Scientist: The target is a DUF1330 domain-containing protein from Actinomycetes, with this sequence: MAPDPTAPTSADPTAADDDPLLLCCLLWAQPGRRPAMSAYEDRVLELLGDHGGVVLQRVVAQDFEDDDASAGPGQRGASTRPDEVQVYRFPGSGALERYLADPRRAALADERDAVVARTELFRVATA

The starting minibinder is: SLRERIERLLAAAERGEPVDPAEVERLVEEVERRVRAAGREELLTSSFYQAFQAFQMWPDVPQAIQNLLAIARKTLAALQ

Predicted complex (target, then binder):
């Protein structure tokens, strides 16, 4: 029997253990490593898929230098804009836990550090 | 010591014993502070922050605790 979807393990009763987890991940590549980060993410997202994760959207930032060249001062925009955004879903906390435990994921940590400078991960909901 | 406390919590989590998330957070924040105080911020890698972010989002997921404590231990060991 699946865990009760209306009785989450967190303090919020609307966040159940067996409810789907919809997540947004923002990624910033190390300098000059955008293609390498993309290739690394291809493999990580395959591992996510092995555990029932589903990638709902994956987009990469377009080069905004052409749009921003006029005035764009090299101000905050380039440094705060992620290079890639992913939205994905796990079917529940058990799948997430199995993904977090996958030794293939841990084996990729050195490559992650070489190509990914920063990530931000947070729960999201469809509008 | 900080290392010994991290190792004890990690071993407890690996055995499936309850681990207080507030204690995990406090110990990992202390690792972070020591790394910054030593001027070794390169040790606070994207993998370190990814594990910390996952733990902060899911402090009751045992694997998130284990992953964070493991990388915190590795980070502290590298500080010397």
């Amino acid at each position: 029997m699946a865990p009760d979807p209306t009785a989450p393990t967190s303090a919020d009763p609307t966040a159940a253990d067996d409810d789907p987890l919809l997540l947004c991940c923002l990624l910033w590549a190390q300098p000059g490593r955008r293609p390498a980060m993309s290739a690394y993410e291809d493999r990580v997202l395959e591992l996510l898929g092995d555990h029932g994760g589903v990638v709902l959207q994956r987009v990469v930032a377009q080069d905004f230098e052409d749009d921003d060249a006029s005035a764009g001062p090299g101000q905050r925009g380039a440094s705060t804009r992620p290079d890639e955004v992913q939205v994905y879903r796990f079917p529940g906390s058990g799948a997430l836990e199995r993904y977090l435990a996958d030794p293939r994921r841990a084996a990729l940590a050195d490559e992650r550090d070489a190509v990914v400078a920063r990530t931000e991960l947070f729960r999201v909901a469809t509008a | 010591s900080l290392r010994e406390r991290i190792e004890r919590l990690l071993a407890a989590a690996e055995r499936g014993e309850p681990v207080d998330p507030a204690e995990v957070e406090r110990l990992v924040e202390e690792v972070e502070r020591r790394v910054r105080a030593a001027g070794r911020e390169e040790l606070l890698t994207s993998s370190f922050y990814q594990a910390f972010q996952a733990f902060q989002m899911w402090p009751d997921v045992p694997q998130a605790i284990q992953n964070l404590l493991a990388i915190a231990r590795k980070t502290l060991a590298a500080l010397q």

Colleague: Each effect reflects how a predictive model rates the interface, so structures and outcomes alike are computed, not measured.

Scientist: The binder's Ser47, in helix 3, hydrogen-bonds to the target's Asp113 through both side chain and backbone. What does Ser47→Trp do?

Colleague: That variant is strongly disfavored by the calculation, and the binder can no longer be placed reliably on the target. An indole probably cannot fit where a small hydroxyl meets the aspartate.

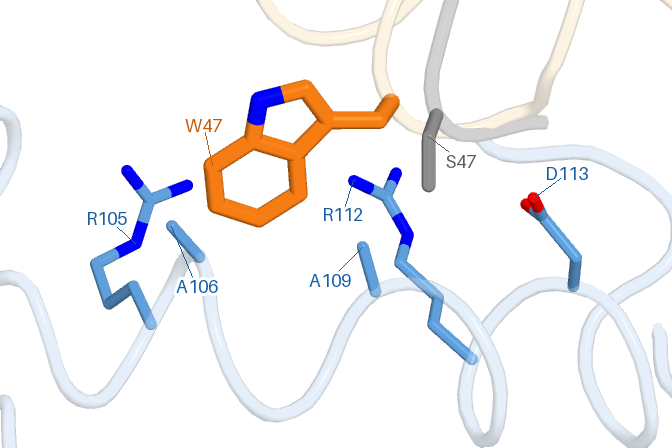
Ser47→Trp, with the old side chain in gray, the new one in orange, and target residues including Ala109, Arg112 and Asp113 in blue. These views use one predicted model apiece and draw its polar contacts as dashes; the text counts only contacts that most of the models share.

Scientist: Further along that helix, Met57 lies against the target's strand residues Leu121, Phe122 and Arg123. How about Met57→Tyr?

Colleague: The calculation disfavors it. Tyrosine reaches the target's Leu121 and Phe122 but loses Arg123, perhaps because a rigid ring follows this surface less well than flexible methionine.

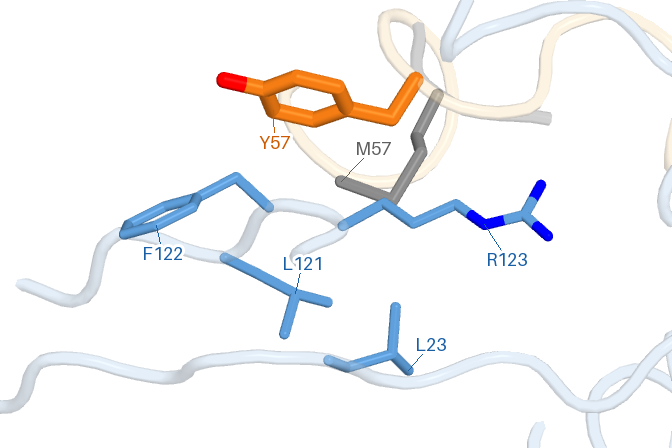
Met57→Tyr beside target residues Leu23, Leu121, Phe122 and Arg123.

Scientist: The binder's Gln53, also in helix 3, hydrogen-bonds to the backbone of the target's Thr119. What happens with Gln53→Ala?

Colleague: It is disfavored. Alanine makes no lasting contact with the target, which suggests that reaching this strand takes a longer, polar side chain.

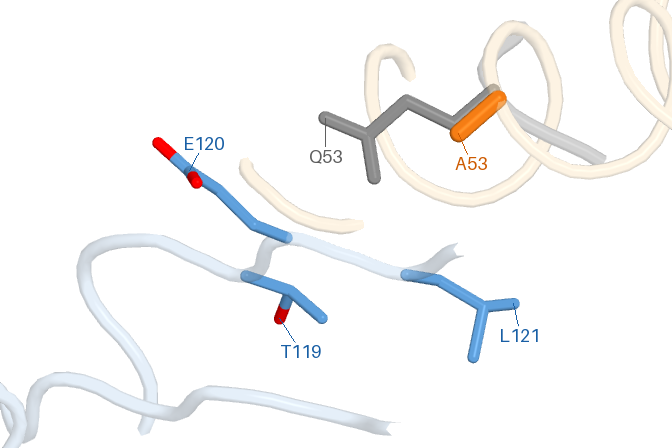
Gln53→Ala with target residues Thr119, Glu120 and Leu121.

Scientist: Trp58, in the binder's loop after helix 3, rests on the target's Leu23, Leu96 and Leu121. And Trp58→Ala?

Colleague: This one is favored by the calculation and becomes the current lead. Alanine only grazes the target's Leu96, but other binder residues gain contacts: Met57 meets target Leu23, Gln53 adds a hydrogen bond to target Thr119, and the Gln63 backbone bonds to target Glu97. Although tryptophan suits leucines chemically, its bulk may keep its neighbors from settling in.

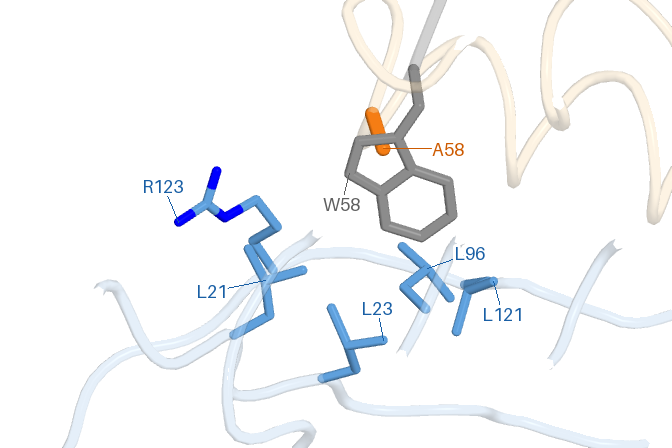
Trp58→Ala among target residues including Leu23, Leu96 and Leu121.

Scientist: Besides that backbone bond, Gln63 in the binder's helix 4 touches the target's Glu97, Leu100 and Ala101. What does Gln63→Phe give?

Colleague: A variant that the calculation heavily disfavors. The binder shifts, with the ring against the target's Ala101, Pro103 and Ala106. Binder Thr45 gains a hydrogen bond to target Asp113, but binder Gln50 and Gln53 lose theirs to target Arg112 and Thr119, respectively. Accommodating the ring seems to pull helix 3 out of register.

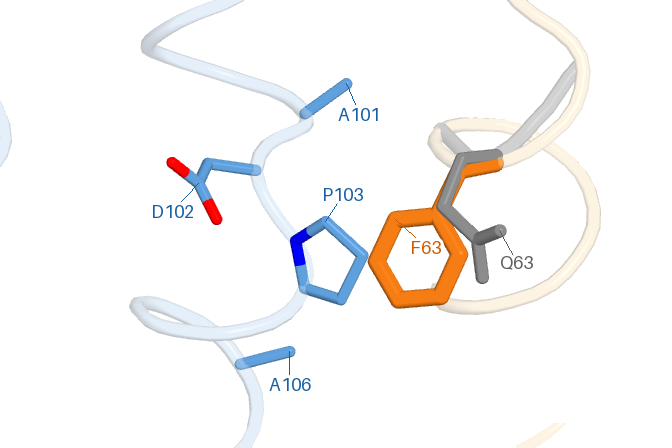
Gln63→Phe near target residues Ala101, Pro103 and Ala106, with the earlier binder overlaid on the variant's pose.

Scientist: In the current lead, Met57 contacts the target's Leu23, Leu121 and Arg123. How does Met57→Tyr fare with alanine next door?

Colleague: It is disfavored again, now by a wide margin. Tyrosine keeps only the target's Leu121, and binder Ser47 loses a hydrogen bond to the backbone of target Ala109. The space freed at position 58 apparently does not help the ring match methionine's packing.

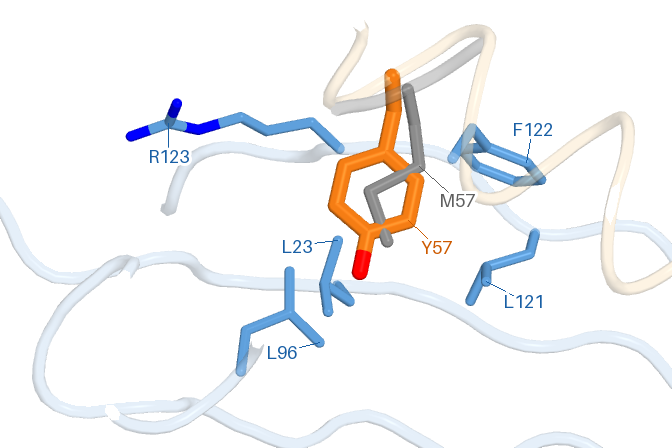
Met57→Tyr with target residues including Leu23, Leu96, Leu121 and Arg123.

Scientist: Asn67, in the binder's helix 4, hydrogen-bonds to the backbone of the target's Leu100. What about Asn67→Phe?

Colleague: The calculation strongly disfavors it. The ring cannot make that bond and lies on the target's Ala106 and Ala109 as the binder moves. Binder Lys74 gains a salt bridge to target Asp110, and binder Thr45 a bond to target Asp113, while the binder's Gln50, Gln53 and Gln63 lose hydrogen bonds. The new contacts seem a poor trade for the original arrangement.

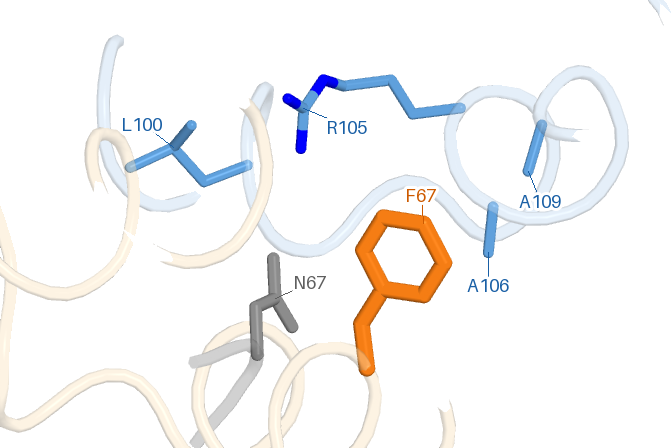
Asn67→Phe with target residues Leu100, Arg105, Ala106 and Ala109.

Scientist: The binder's Asp60, in the loop between helices 3 and 4, has no persistent contact with the target. What does Asp60→Leu do?

Colleague: It is sharply disfavored. Leucine finds no steady partner either, yet the binder repositions. Its Ala54 reaches target Leu100, while its Gln63 lets go of target Glu97 and Leu100. Direct contacts do not explain this; aspartate may help shape the loop.

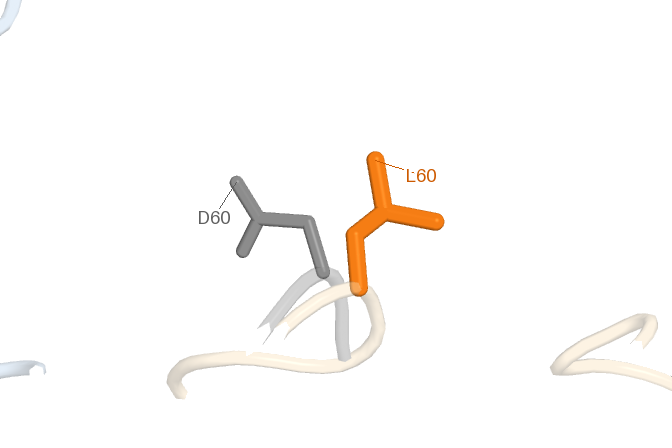
Asp60→Leu, with the earlier binder overlaid on the variant's pose and no target residue near enough to draw.

Scientist: Ser46, in the binder's helix 3, hydrogen-bonds to the target's Asp113 and the backbones of its Arg112 and Val116, and also nestles against that valine. And Ser46→Gln?

Colleague: That substitution is disfavored by the calculation. Glutamine touches the target's Arg112 and Val116, bonds to its Thr119, and holds its Asp113 through the binder backbone. However, serine's bonds to the target backbone disappear, as does one from binder Gln53 to the backbone of target Leu121. The longer side chain probably overshoots serine's partners.

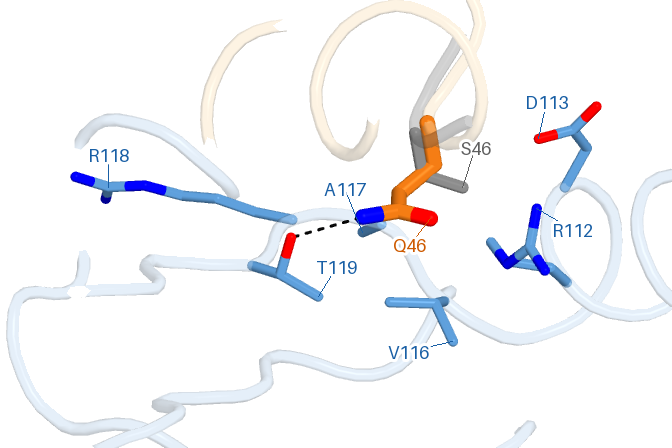
Ser46→Gln with target residues including Arg112, Asp113, Val116 and Thr119.

Scientist: The current lead's Ser47 bonds to the target's Arg112, Asp113 and Ala109 backbone. How does Ser47→His come out?

Colleague: Strongly disfavored, with no dependable placement of the binder. Histidine can form hydrogen bonds, so polarity alone seems insufficient here. Its ring is probably too large.

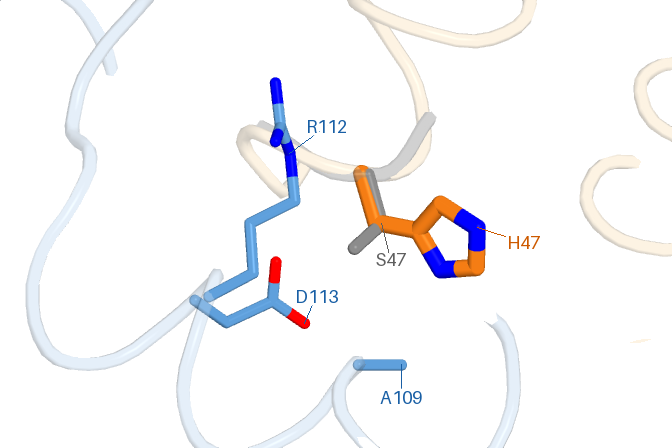
Ser47→His beside target residues Ala109, Arg112 and Asp113.

Scientist: Back to the binder's Asp60, which has no regular partner on the target. What about Asp60→Gly?

Colleague: The calculation disfavors it heavily. Glycine also stays clear of the target, and the binder shifts. Its Ser46 and Ala54 pick up target Ala117 and Leu100, respectively, but its Gln63 again loses target Glu97 and Leu100. Similar damage from residues as different as glycine and leucine suggests that aspartate itself matters, perhaps by setting up the start of helix 4.

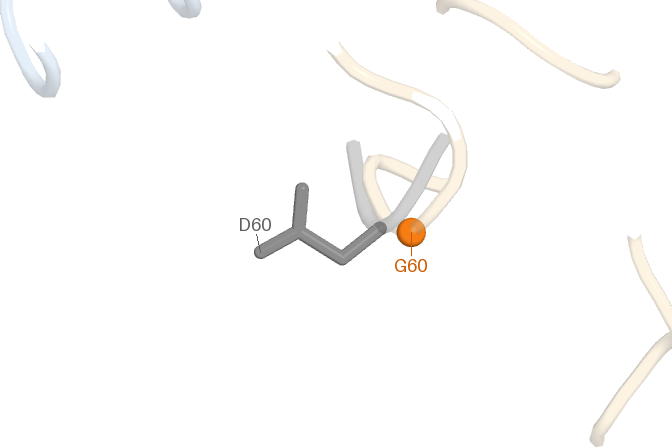
Asp60→Gly, with the earlier binder superimposed on the variant's pose and no target residue within drawing range.

Scientist: The binder's Gln63 sits against the target's Glu97, Leu100 and Ala101. What happens with Gln63→Glu?

Colleague: It is disfavored, and glutamate retains only the target's Ala101. The binder moves, gaining contacts through its Thr45, Ser47 and Gln50 but losing hydrogen bonds from its Gln50, Gln53 and Asn67. Repulsion from target Glu97 is plausible. Together with the phenylalanine result, this points to a neutral, flexible, polar side chain here.

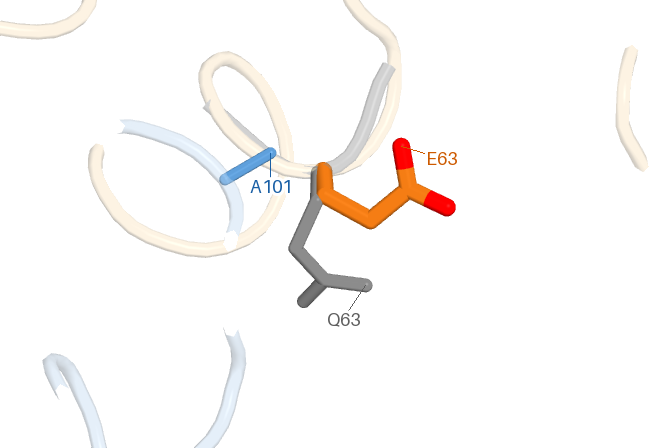
Gln63→Glu beside target residue Ala101, with the earlier binder overlaid on the variant's pose.

Scientist: Pro62 begins the binder's helix 4 and leans on the target's Glu97. What does Pro62→Lys change?

Colleague: The calculation is essentially indifferent, so the current lead keeps proline. Lysine hydrogen-bonds to the target's Glu97 through its backbone, which has the amide hydrogen that proline lacks. No salt bridge appears, and the new bond may simply offset the lost packing.

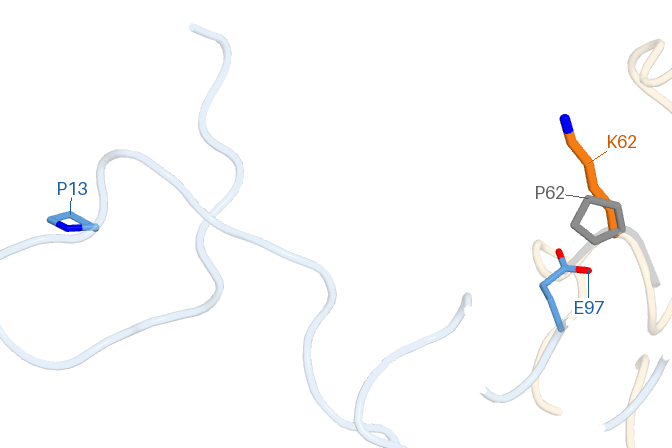
Pro62→Lys with target residues Pro13 and Glu97.

Scientist: And Ser47→Pro, at the binder serine whose side chain and backbone both engage the target's Asp113?

Colleague: That is disfavored by a large margin, and the binder's position becomes uncertain. Proline removes both the hydroxyl and the backbone hydrogen donor. With tryptophan and histidine also faring badly, the site appears to need small size and hydrogen bonding together.

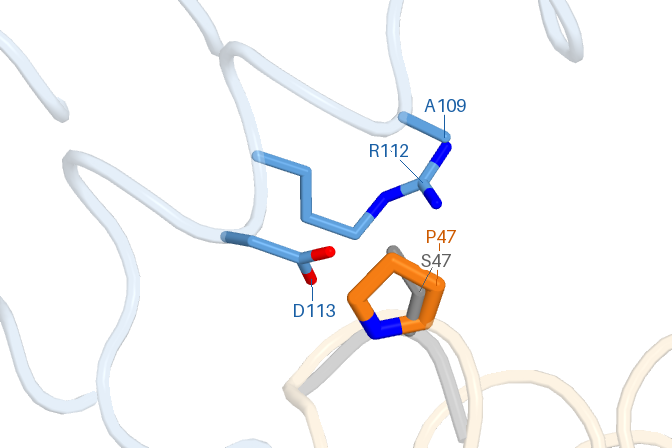
Ser47→Pro near target residues Ala109, Arg112 and Asp113, with the variant overlaid on the earlier design's pose.

Scientist: The binder's Ser46 bonds to the target's Arg112, Asp113 and Val116. How does Ser46→Tyr fare?

Colleague: The calculation strongly disfavors it and yields no trustworthy arrangement of the complex. Tyrosine has a hydroxyl too, but carries it beyond a bulky ring, probably far from serine's partners.

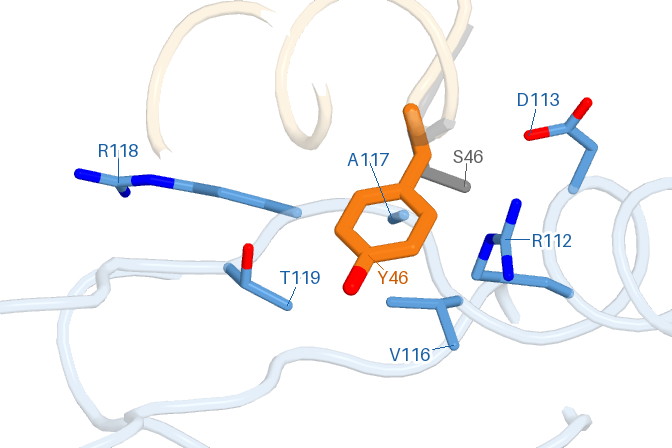
Ser46→Tyr among target residues including Arg112, Asp113 and Val116.

Scientist: What about Ser46→His, replacing the same hydrogen-bonded serine?

Colleague: It too is heavily disfavored. Histidine lies against the target's Arg112 and Val116 without any of serine's hydrogen bonds, and binder Gln53 loses its bond to the backbone of target Leu121. Every replacement here is larger than serine, which suggests a tight space suited to a short hydroxyl.

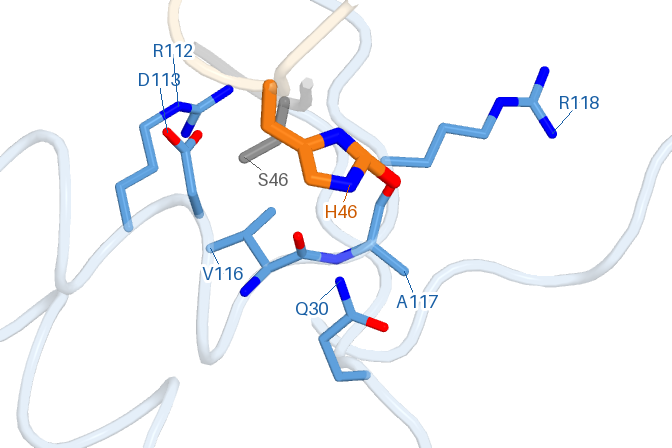
Ser46→His with target residues including Gln30, Arg112, Asp113 and Val116.

Scientist: Tyr49, in the binder's helix 3, makes no consistent contact with the target. What does Tyr49→Gln do?

Colleague: The calculation favors it, so it joins Trp58→Ala in the current lead. Glutamine hydrogen-bonds to the backbones of the target's Ala117 and Thr119. Its amide can both donate and accept, which likely suits the exposed backbone of this strand.

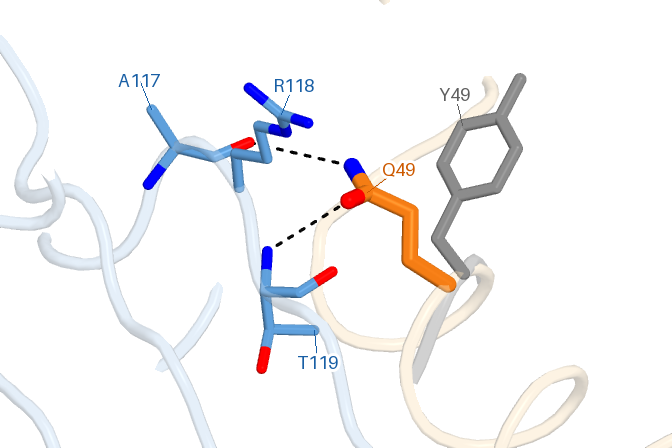
Tyr49→Gln alongside target residues Ala117, Arg118 and Thr119.

Scientist: Ala54, in the same binder helix, just brushes the target's Leu121. And Ala54→Phe?

Colleague: This variant is favored by the calculation and becomes the current lead. The ring settles against the target's Leu96, Leu100 and Leu121, apparently filling a hydrophobic space between helix and strand. The binder's original Trp58 also touches target Leu96 and Leu121, so removing it may make room, though no variant tests that.

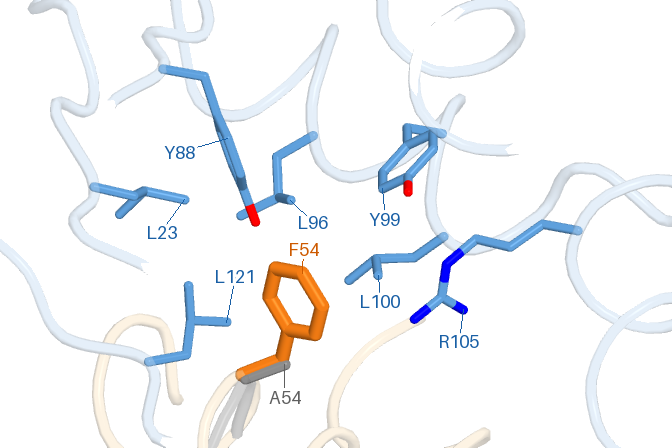
Ala54→Phe among target residues including Leu96, Leu100 and Leu121.

Scientist: Which design is best overall?

Colleague: The one combining Trp58→Ala, Tyr49→Gln and Ala54→Phe. It is strongly favored over the start, and its interface is predicted with confidence. Its sequence is: SLRERIERLLAAAERGEPVDPAEVERLVEEVERRVRAAGREELLTSSFQQAFQFFQMAPDVPQAIQNLLAIARKTLAALQ

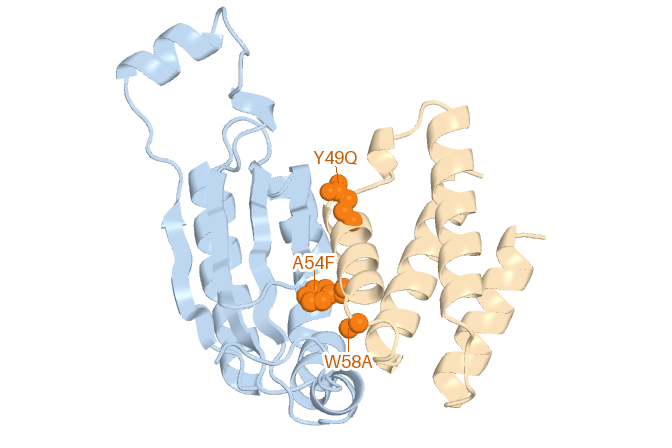
The final complex, with the target in pale blue, the binder in pale orange, and side chains that differ from the start as orange spheres.

Scientist: So what does this target want from a binder?

Colleague: The predictions favor an interface carried mainly by the binder's helix 3. Small serines at 46 and 47 hydrogen-bond to the target's Asp113 and nearby backbone. Glutamines at 49 and 53 reach the backbone of the target strand from Ala117 to Leu121. Phenylalanine at 54 and flexible methionine at 57 cover the target's leucine patch, with alanine preferred to tryptophan at 58. On helix 4, the neutral amides of Gln63 and Asn67 suit the target helix around Glu97 and Leu100, while binder position 62 tolerates proline or lysine.

On the binder, the predictions argue against larger side chains at 46 or 47, proline at 47, alanine at 53, tyrosine at 57, phenylalanine at 63 or 67, and negative charge at 63. They also favor keeping its Asp60, despite the lack of direct contact. An added ring is favored where it fills hydrophobic space, and disfavored where it replaces a hydrogen-bonding or already well-packed side chain.